# Tuning a helical minibinder against ribosomal protein uS8

The starting design is a 69-residue helical minibinder that rests mainly on its second and third helices against the bacterial small ribosomal subunit protein uS8. The structures here are models, and every effect on binding is predicted from them, not measured.

Target: MLTRIRNATQALHPETRMPSSKLKEGIARILADEGYVDSYEVKDAEVGKELVVRLRYDGREPVIKGLRRISKPGRRVYKGADEIGRVRGGLGIAIVSTSSGLMTDREARRRHVGGEILCEVW

Starting binder: WEEEEEIRAAAVRVNDLARDLVEGRGVTEDEFEEALRVLRRRSPKAFREAAQSPPVRAYLDQVARAAAQ

Structure prediction before any mutation:
Amino acid sequence: MLTRIRNATQALHPETRMPSSKLKEGIARILADEGYVDSYEVKDAEVGKELVVRLRYDGREPVIKGLRRISKPGRRVYKGADEIGRVRGGLGIAIVSTSSGLMTDREARRRHVGGEILCEVW
Amino acid sequence: WEEEEEIRAAAVRVNDLARDLVEGRGVTEDEFEEALRVLRRRSPKAFREAAQSPPVRAYLDQVARAAAQ
């Protein structure tokens, strides 16, 4: 997901598509809610579901400047609520998987919940 | 014209909060983060400009210096 978004924004594509999953849908929701992407849509495909993410630009400048995967299958990263830091001093976000669902680093701190740090966006 | 006024107010709030954070004037980083989110949602252009503004750069430099210690 993150590599497809990065490549599409660098090529100035209006959208990117991928096989959908609940995790990818949740990440797309947060990116839209935070203003990093214009919108997303989940469509039925012949096999499973397709996630379509409409990318956001200011002229030729992508709103998403960077993306970084944090937690990986071989090296998971978990943080308690008081250990969740800020991305770029607050200019970016982290997406956190918690027992209450996916949320931003800010929301996780506000709710006093910890979780798995999935990625950072700026 | 009403949307432009809201964008301007959001940008001003970001700059004011950044200044206050640098000077330690009783505002929280959470308030700054929310102001940034609101500005990004309303205008990516204004967000990019605010992120490069002197008050925001001063705050980010302070944060970077603290992290390097």

Helix 2 offers acidic side chains to target Arg86, Arg106 and Arg109, then arginines to target Asp33 and Glu34. Helix 3 reaches target Asp58, and several hydrophobic side chains gather around target Leu91. Below, residues belong to the binder unless marked as the target's.

## 1. What does R37N/R40W/F47W do?

Arg37 and Arg40 form salt bridges with target Glu34, and Phe47 lies against target Leu91. Arg40 also hydrogen-bonds to target Tyr36 and the backbone of target Glu34 and Leu91.

Computed binding goes down sharply, and the model cannot place the binder reliably. Losing the arginines' polar network is a likely cause, though Phe47 may matter too.

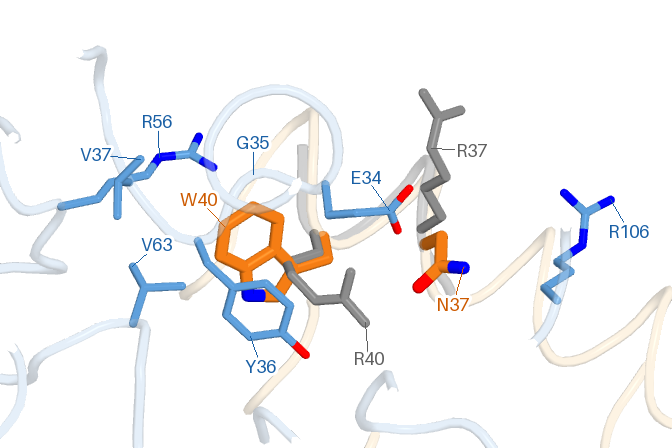
R40W and R37N overlaid on the earlier pose near target Glu34 and Tyr36, with old side chains gray, new ones orange and target residues blue. These views use one predicted model apiece and draw its polar contacts as dashes; the text follows the consensus of the predictions, so the two can differ.

## 2. How does E2D/F47G fare?

Glu2 has no lasting target contact, while Phe47 touches target Leu91. The design scores far below the start, with no dependable placement. Glycine probably both removes hydrophobic packing and loosens helix 3.

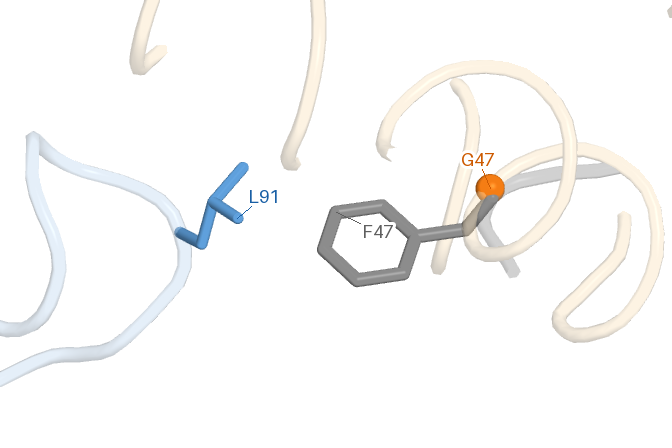
F47G beside target Leu91.

## 3. What comes of E33A/L36V/K45R?

Glu33 pairs with target Arg86 and Arg109 but sits near the like-charged target Asp105. Leu36 covers target Gly90 and Leu91, and Lys45 leans on target Asp58.

The mutations are predicted to improve binding, and this design becomes the running best. Ala33 meets target Gly90, Val36 retains target Leu91, and Arg45 adds a salt bridge to target Asp58. Asp30 trades its bridge to target Arg106 for target Arg86 and Arg109. The gain may combine better charge pairing with less repulsion.

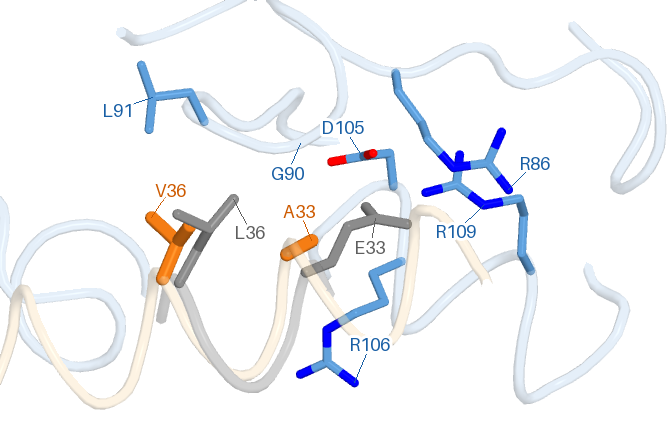
E33A and L36V near target Arg86, Gly90, Leu91 and Asp105.

## 4. Where does R45E/R48F/A66E land?

Arg45 and Arg48 both pair with target Asp58, while Ala66 is off the interface. Computed binding goes down. Phe48 spreads across target Asp58, Glu61, Val63 and Lys65, but that apparently cannot offset the lost salt bridges and Glu45's negative charge beside target Asp58.

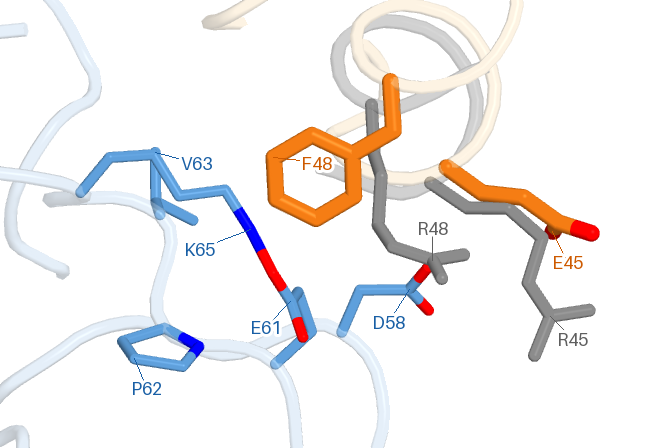
R48F and R45E near target Asp58, Glu61, Val63 and Lys65.

## 5. What about E34D/R40D/R48Y?

The binder's Glu34 pairs with target Arg106, Arg40 with target Glu34, and Arg48 with target Asp58. This combination is predicted to impair binding severely, and no clear binding mode emerges. Asp40 would put an acid beside target Glu34, a plausible contributor.

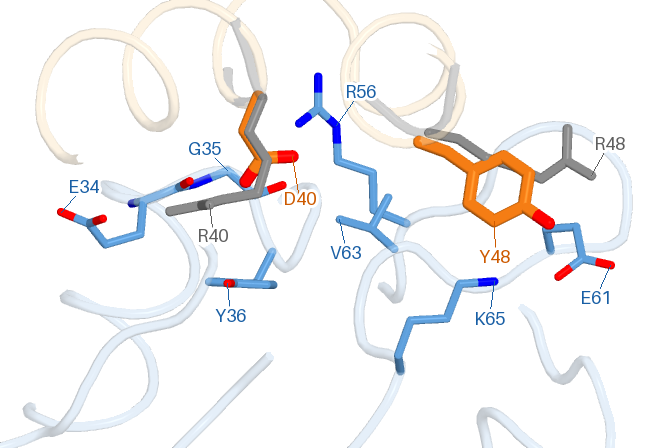
R40D and R48Y overlaid on the earlier pose near target Glu34, Tyr36 and Glu61.

## 6. How does R41N/R45K/A51Y compare?

Arg41 rests on target Asp33 and hydrogen-bonds to its backbone, Arg45 bridges to target Asp58, and Ala51 grazes target Leu91.

The design scores below the running best. Asn41 keeps the hydrogen bond without the packing, and Lys45 loses the salt bridge. These losses seem to outweigh Tyr51's contacts with target Lys65 and Leu91.

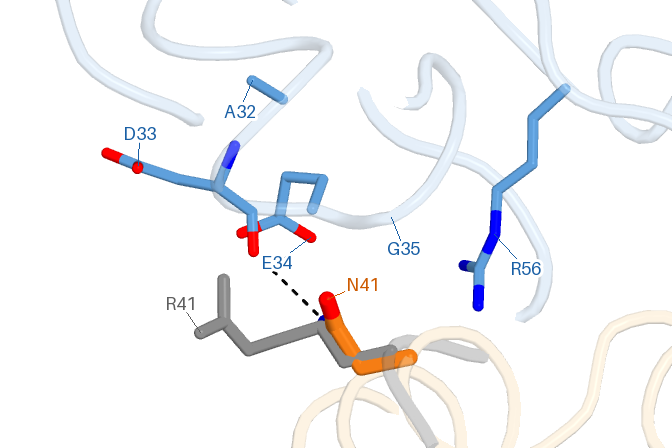
R41N near target Asp33 and Arg56.

## 7. What happens with A11V/V36L/R45K?

Ala11 is off the interface, Val36 touches target Leu91, and Arg45 pairs with target Asp58. Computed binding goes down steeply.

Leu36 reaches target Gly90, but Phe32 and Ala33 lose their hold on that loop, and Lys45 again forms no salt bridge. The smaller valine may let its neighbors sit closer to the target.

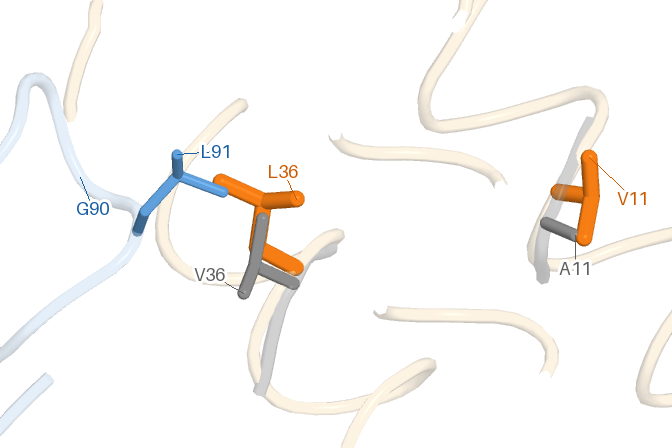
V36L and A11V, with target Gly90 and Leu91.

## 8. What is the effect of A33D/R40F/S53I?

Ala33 sits against target Gly90, Arg40 bonds to target Glu34 and Tyr36, and Ser53 has no regular target partner. The design scores far below the running best, and its position is uncertain. Phenylalanine cannot supply arginine's side-chain hydrogen bonds, and Asp33 may revive the repulsion with target Asp105.

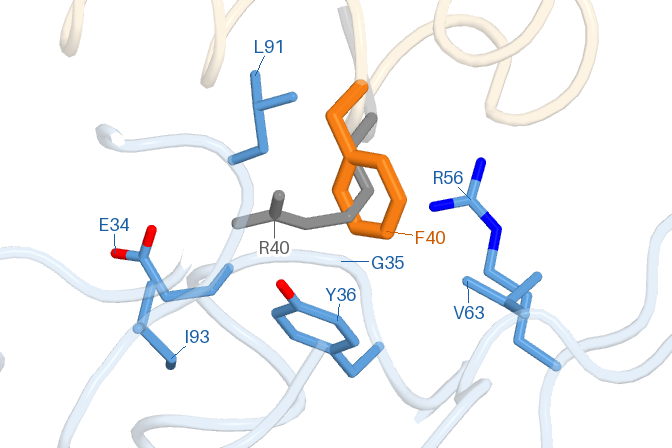
R40F among target Glu34, Tyr36, Val63 and Leu91.

## 9. How does E29Q/V36W/P44Q play out?

Glu29 pairs with target Arg86, Val36 meets target Leu91, and Pro44 nestles against target Arg56, Asp58 and Val63. The mutations are predicted to impair binding greatly.

Trp36 hydrogen-bonds to the backbone of target Leu91, but Arg40 loses its own bond there. Gln44 gains a hydrogen bond to target Arg56, while Gln29 gives up the salt bridge. The added bulk may disturb a close fit.

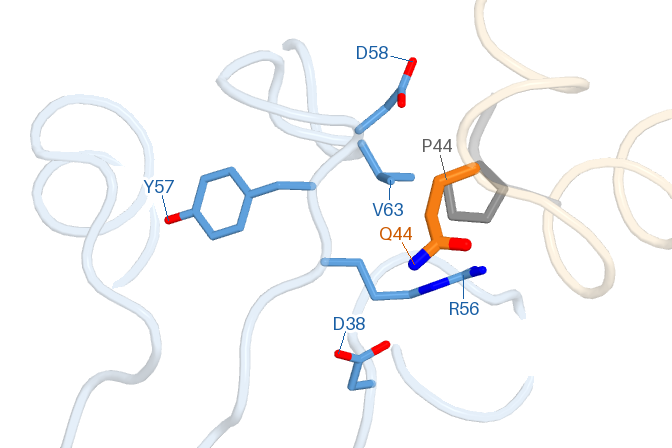
P44Q near target Arg56, Tyr57, Asp58 and Val63.

## 10. What follows from E34D/V36M/P44E?

The binder's Glu34 bridges to target Arg106, Val36 contacts target Leu91, and Pro44 adjoins target Asp58. Computed binding goes far down, leaving no trustworthy arrangement to inspect. Glu44 may be repelled by target Asp58, and the shorter Asp34 may struggle to reach its partner.

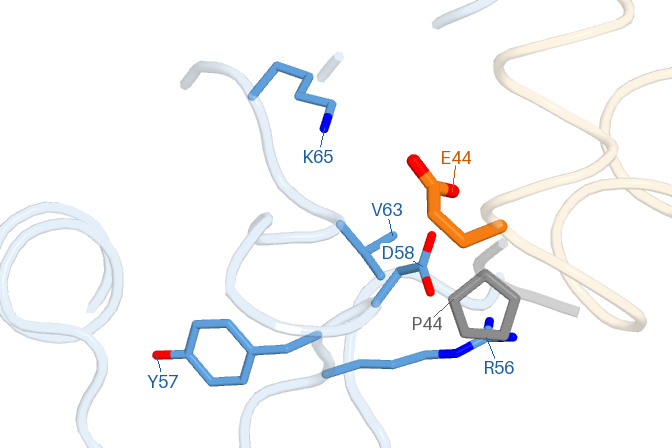
P44E near target Arg56, Asp58 and Val63.

## 11. Where does D30Y/R40E/Y59S lead?

Asp30 pairs with target Arg86 and Arg109, Arg40 pairs with target Glu34, and Tyr59 hydrogen-bonds to the backbone of target Gly89. The design scores far below the running best and finds no convincing fit. Each mutation removes a bonding group, so the loss is probably shared.

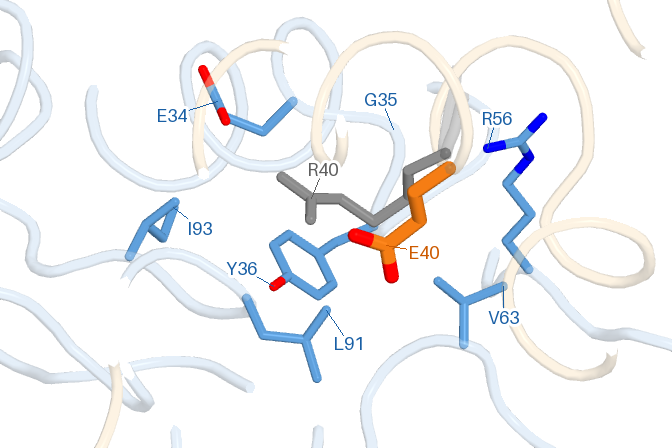
R40E overlaid on the earlier pose near target Glu34, Tyr36 and Leu91.

## 12. What does F32M/R45A change?

Phe32 covers target Gly90 and Leu91, and Arg45 bridges to target Asp58. Computed binding goes down by a wide margin.

Met32 only brushes target Gly89 and Leu91, and Ala45 hardly reaches target Asp58. Pro44 and Phe47 also lose packing. Despite new contacts from Asp30 and Tyr59, both patches appear to loosen.

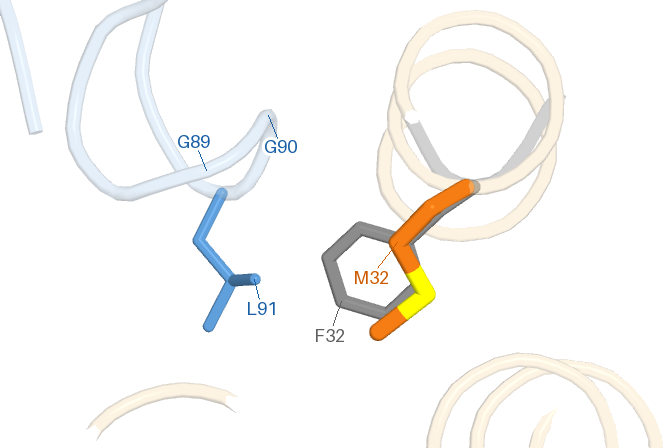
F32M beside target Gly89, Gly90 and Leu91.

## 13. How does F32T/R37H/R41H turn out?

Phe32 lies on target Gly90 and Leu91, while Arg37 and Arg41 engage the acidic patch at target Asp33 and Glu34. The set is predicted to impair binding heavily, with the binder's placement unresolved. Short, mostly neutral histidines probably suit that patch poorly, and threonine offers less packing surface.

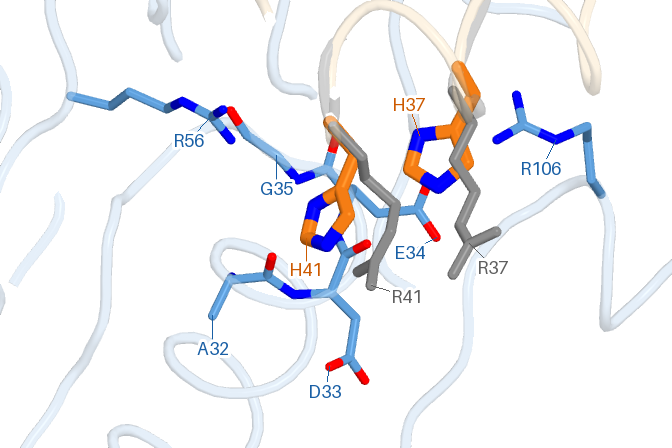
R41H and R37H near target Asp33 and Glu34.

## 14. What does A11V/R40Y bring?

Ala11 makes no lasting target contact. Arg40, besides its polar bonds, fits against target Gly35, Tyr36 and Val63. The design scores far below the running best and cannot be positioned with confidence. R40Y is the likelier cause, since tyrosine lacks the positive charge, but A11V is never tested alone.

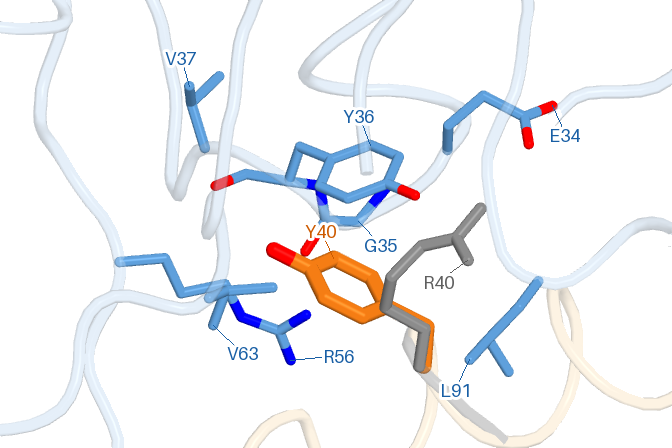
R40Y overlaid on the earlier pose near target Glu34, Gly35, Tyr36 and Val63.

## 15. How does E29N/R40A measure up?

Glu29 and Arg40 form salt bridges with target Arg86 and Glu34, respectively. Computed binding goes down drastically, and no reliable complex emerges. Alanine is too small to crowd the site, which suggests that lost interactions are the problem.

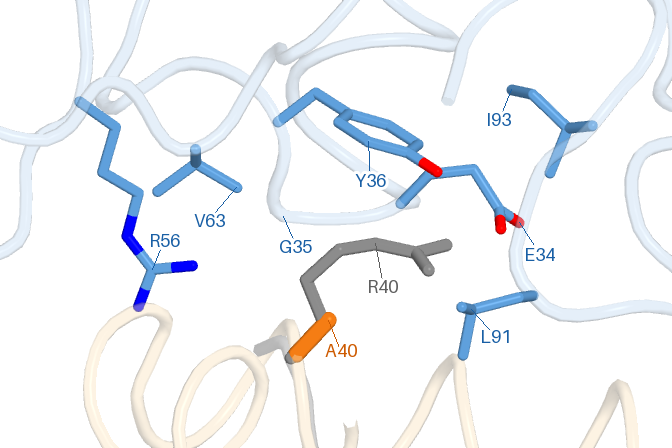
R40A overlaid on the earlier pose near target Glu34, Tyr36 and Leu91.

## 16. Does E2P/Q52E/R57Q make a difference?

Glu2, Gln52 and Arg57 have no persistent contact with the target. The design scores above the running best and takes its place. The new residues also stay off the interface, so contacts do not explain the gain.

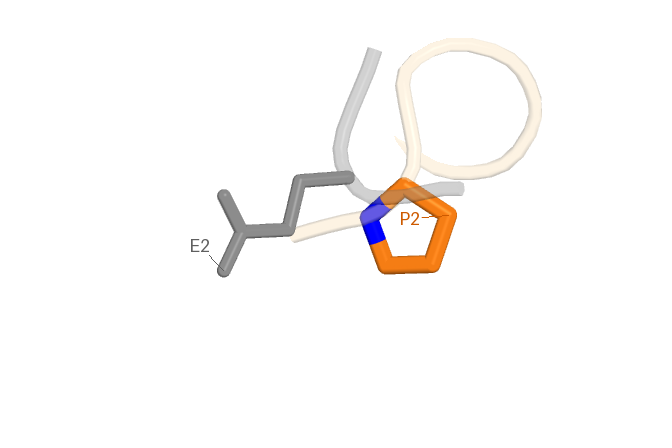
E2P, with no target residue close enough to draw.

## 17. What happens with W1S/D16N?

Neither Trp1, at the chain's tip, nor Asp16, in helix 1, engages the target steadily. Computed binding goes up, and both mutations are carried forward. Ser1 and Asn16 find no target partners either, so any effect is presumably indirect.

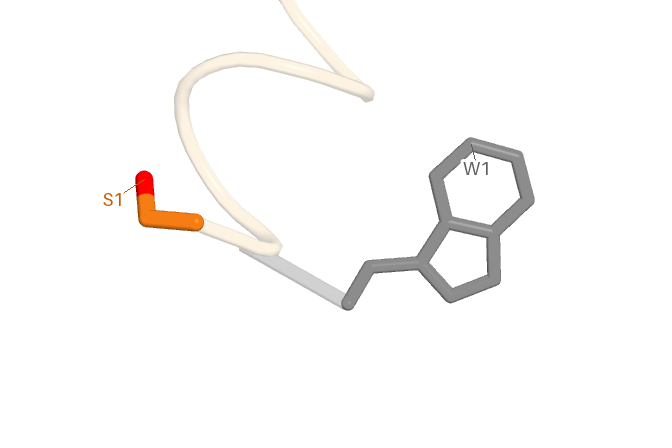
W1S, with the old binder overlaid on the new pose and no target residue nearby.

## 18. How does N15L/E52Q fare?

Asn15 in helix 1 and Glu52 in helix 3 are both off the interface. Computed binding is essentially unchanged, and the running best stays. Neither replacement gains a steady contact. Restoring Gln52 at no apparent cost hints that Q52E is not central to design 16's gain.

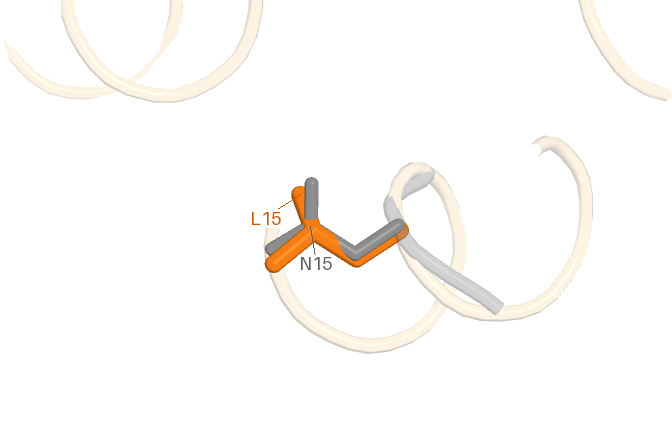
N15L, with no target residue in range.

## What does uS8 want from a binder?

The best overall is design 17, which carries W1S/E2P/D16N/E33A/L36V/K45R/Q52E/R57Q. It scores far above the start, with a confidently modeled interface.

Final binder: SPEEEEIRAAAVRVNNLARDLVEGRGVTEDEFAEAVRVLRRRSPRAFREAAESPPVQAYLDQVARAAAQ

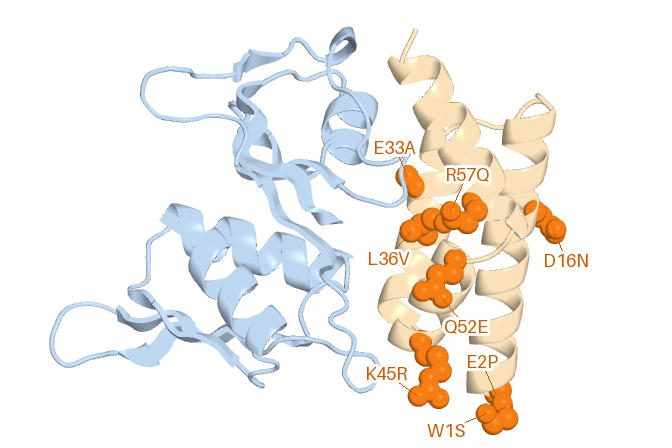
The final complex, with the target pale blue, the binder pale orange and side chains that differ from the start as orange spheres.

Mutations always come in groups here, so preferences at single positions are inferences. The predictions most consistently favor Arg40, which joins a salt bridge to target Glu34 with hydrogen bonds and close packing. Every design replacing it, whether with an aromatic, an acid or alanine, scores far lower.

The predictions also favor matched charges: Arg37 and Arg41 toward target Asp33 and Glu34, and Arg45 and Arg48 toward target Asp58. The binder's acidic Glu29, Asp30 and Glu34 complement target Arg86, Arg106 and Arg109.

Against the target loop at Gly89 to Leu91, the models prefer aromatic Phe32 beside small Ala33 and Val36, backed by Val56, Tyr59 and Leu60. Compact Pro44 and hydrophobic Phe47 cover target Val63.

The predictions argue against acids at binder positions 40, 44 and 45, lysine or alanine at 45, extra bulk at 36 and glycine at 47. In these designs, new contacts gained by adding bulk do not make up for lost salt bridges.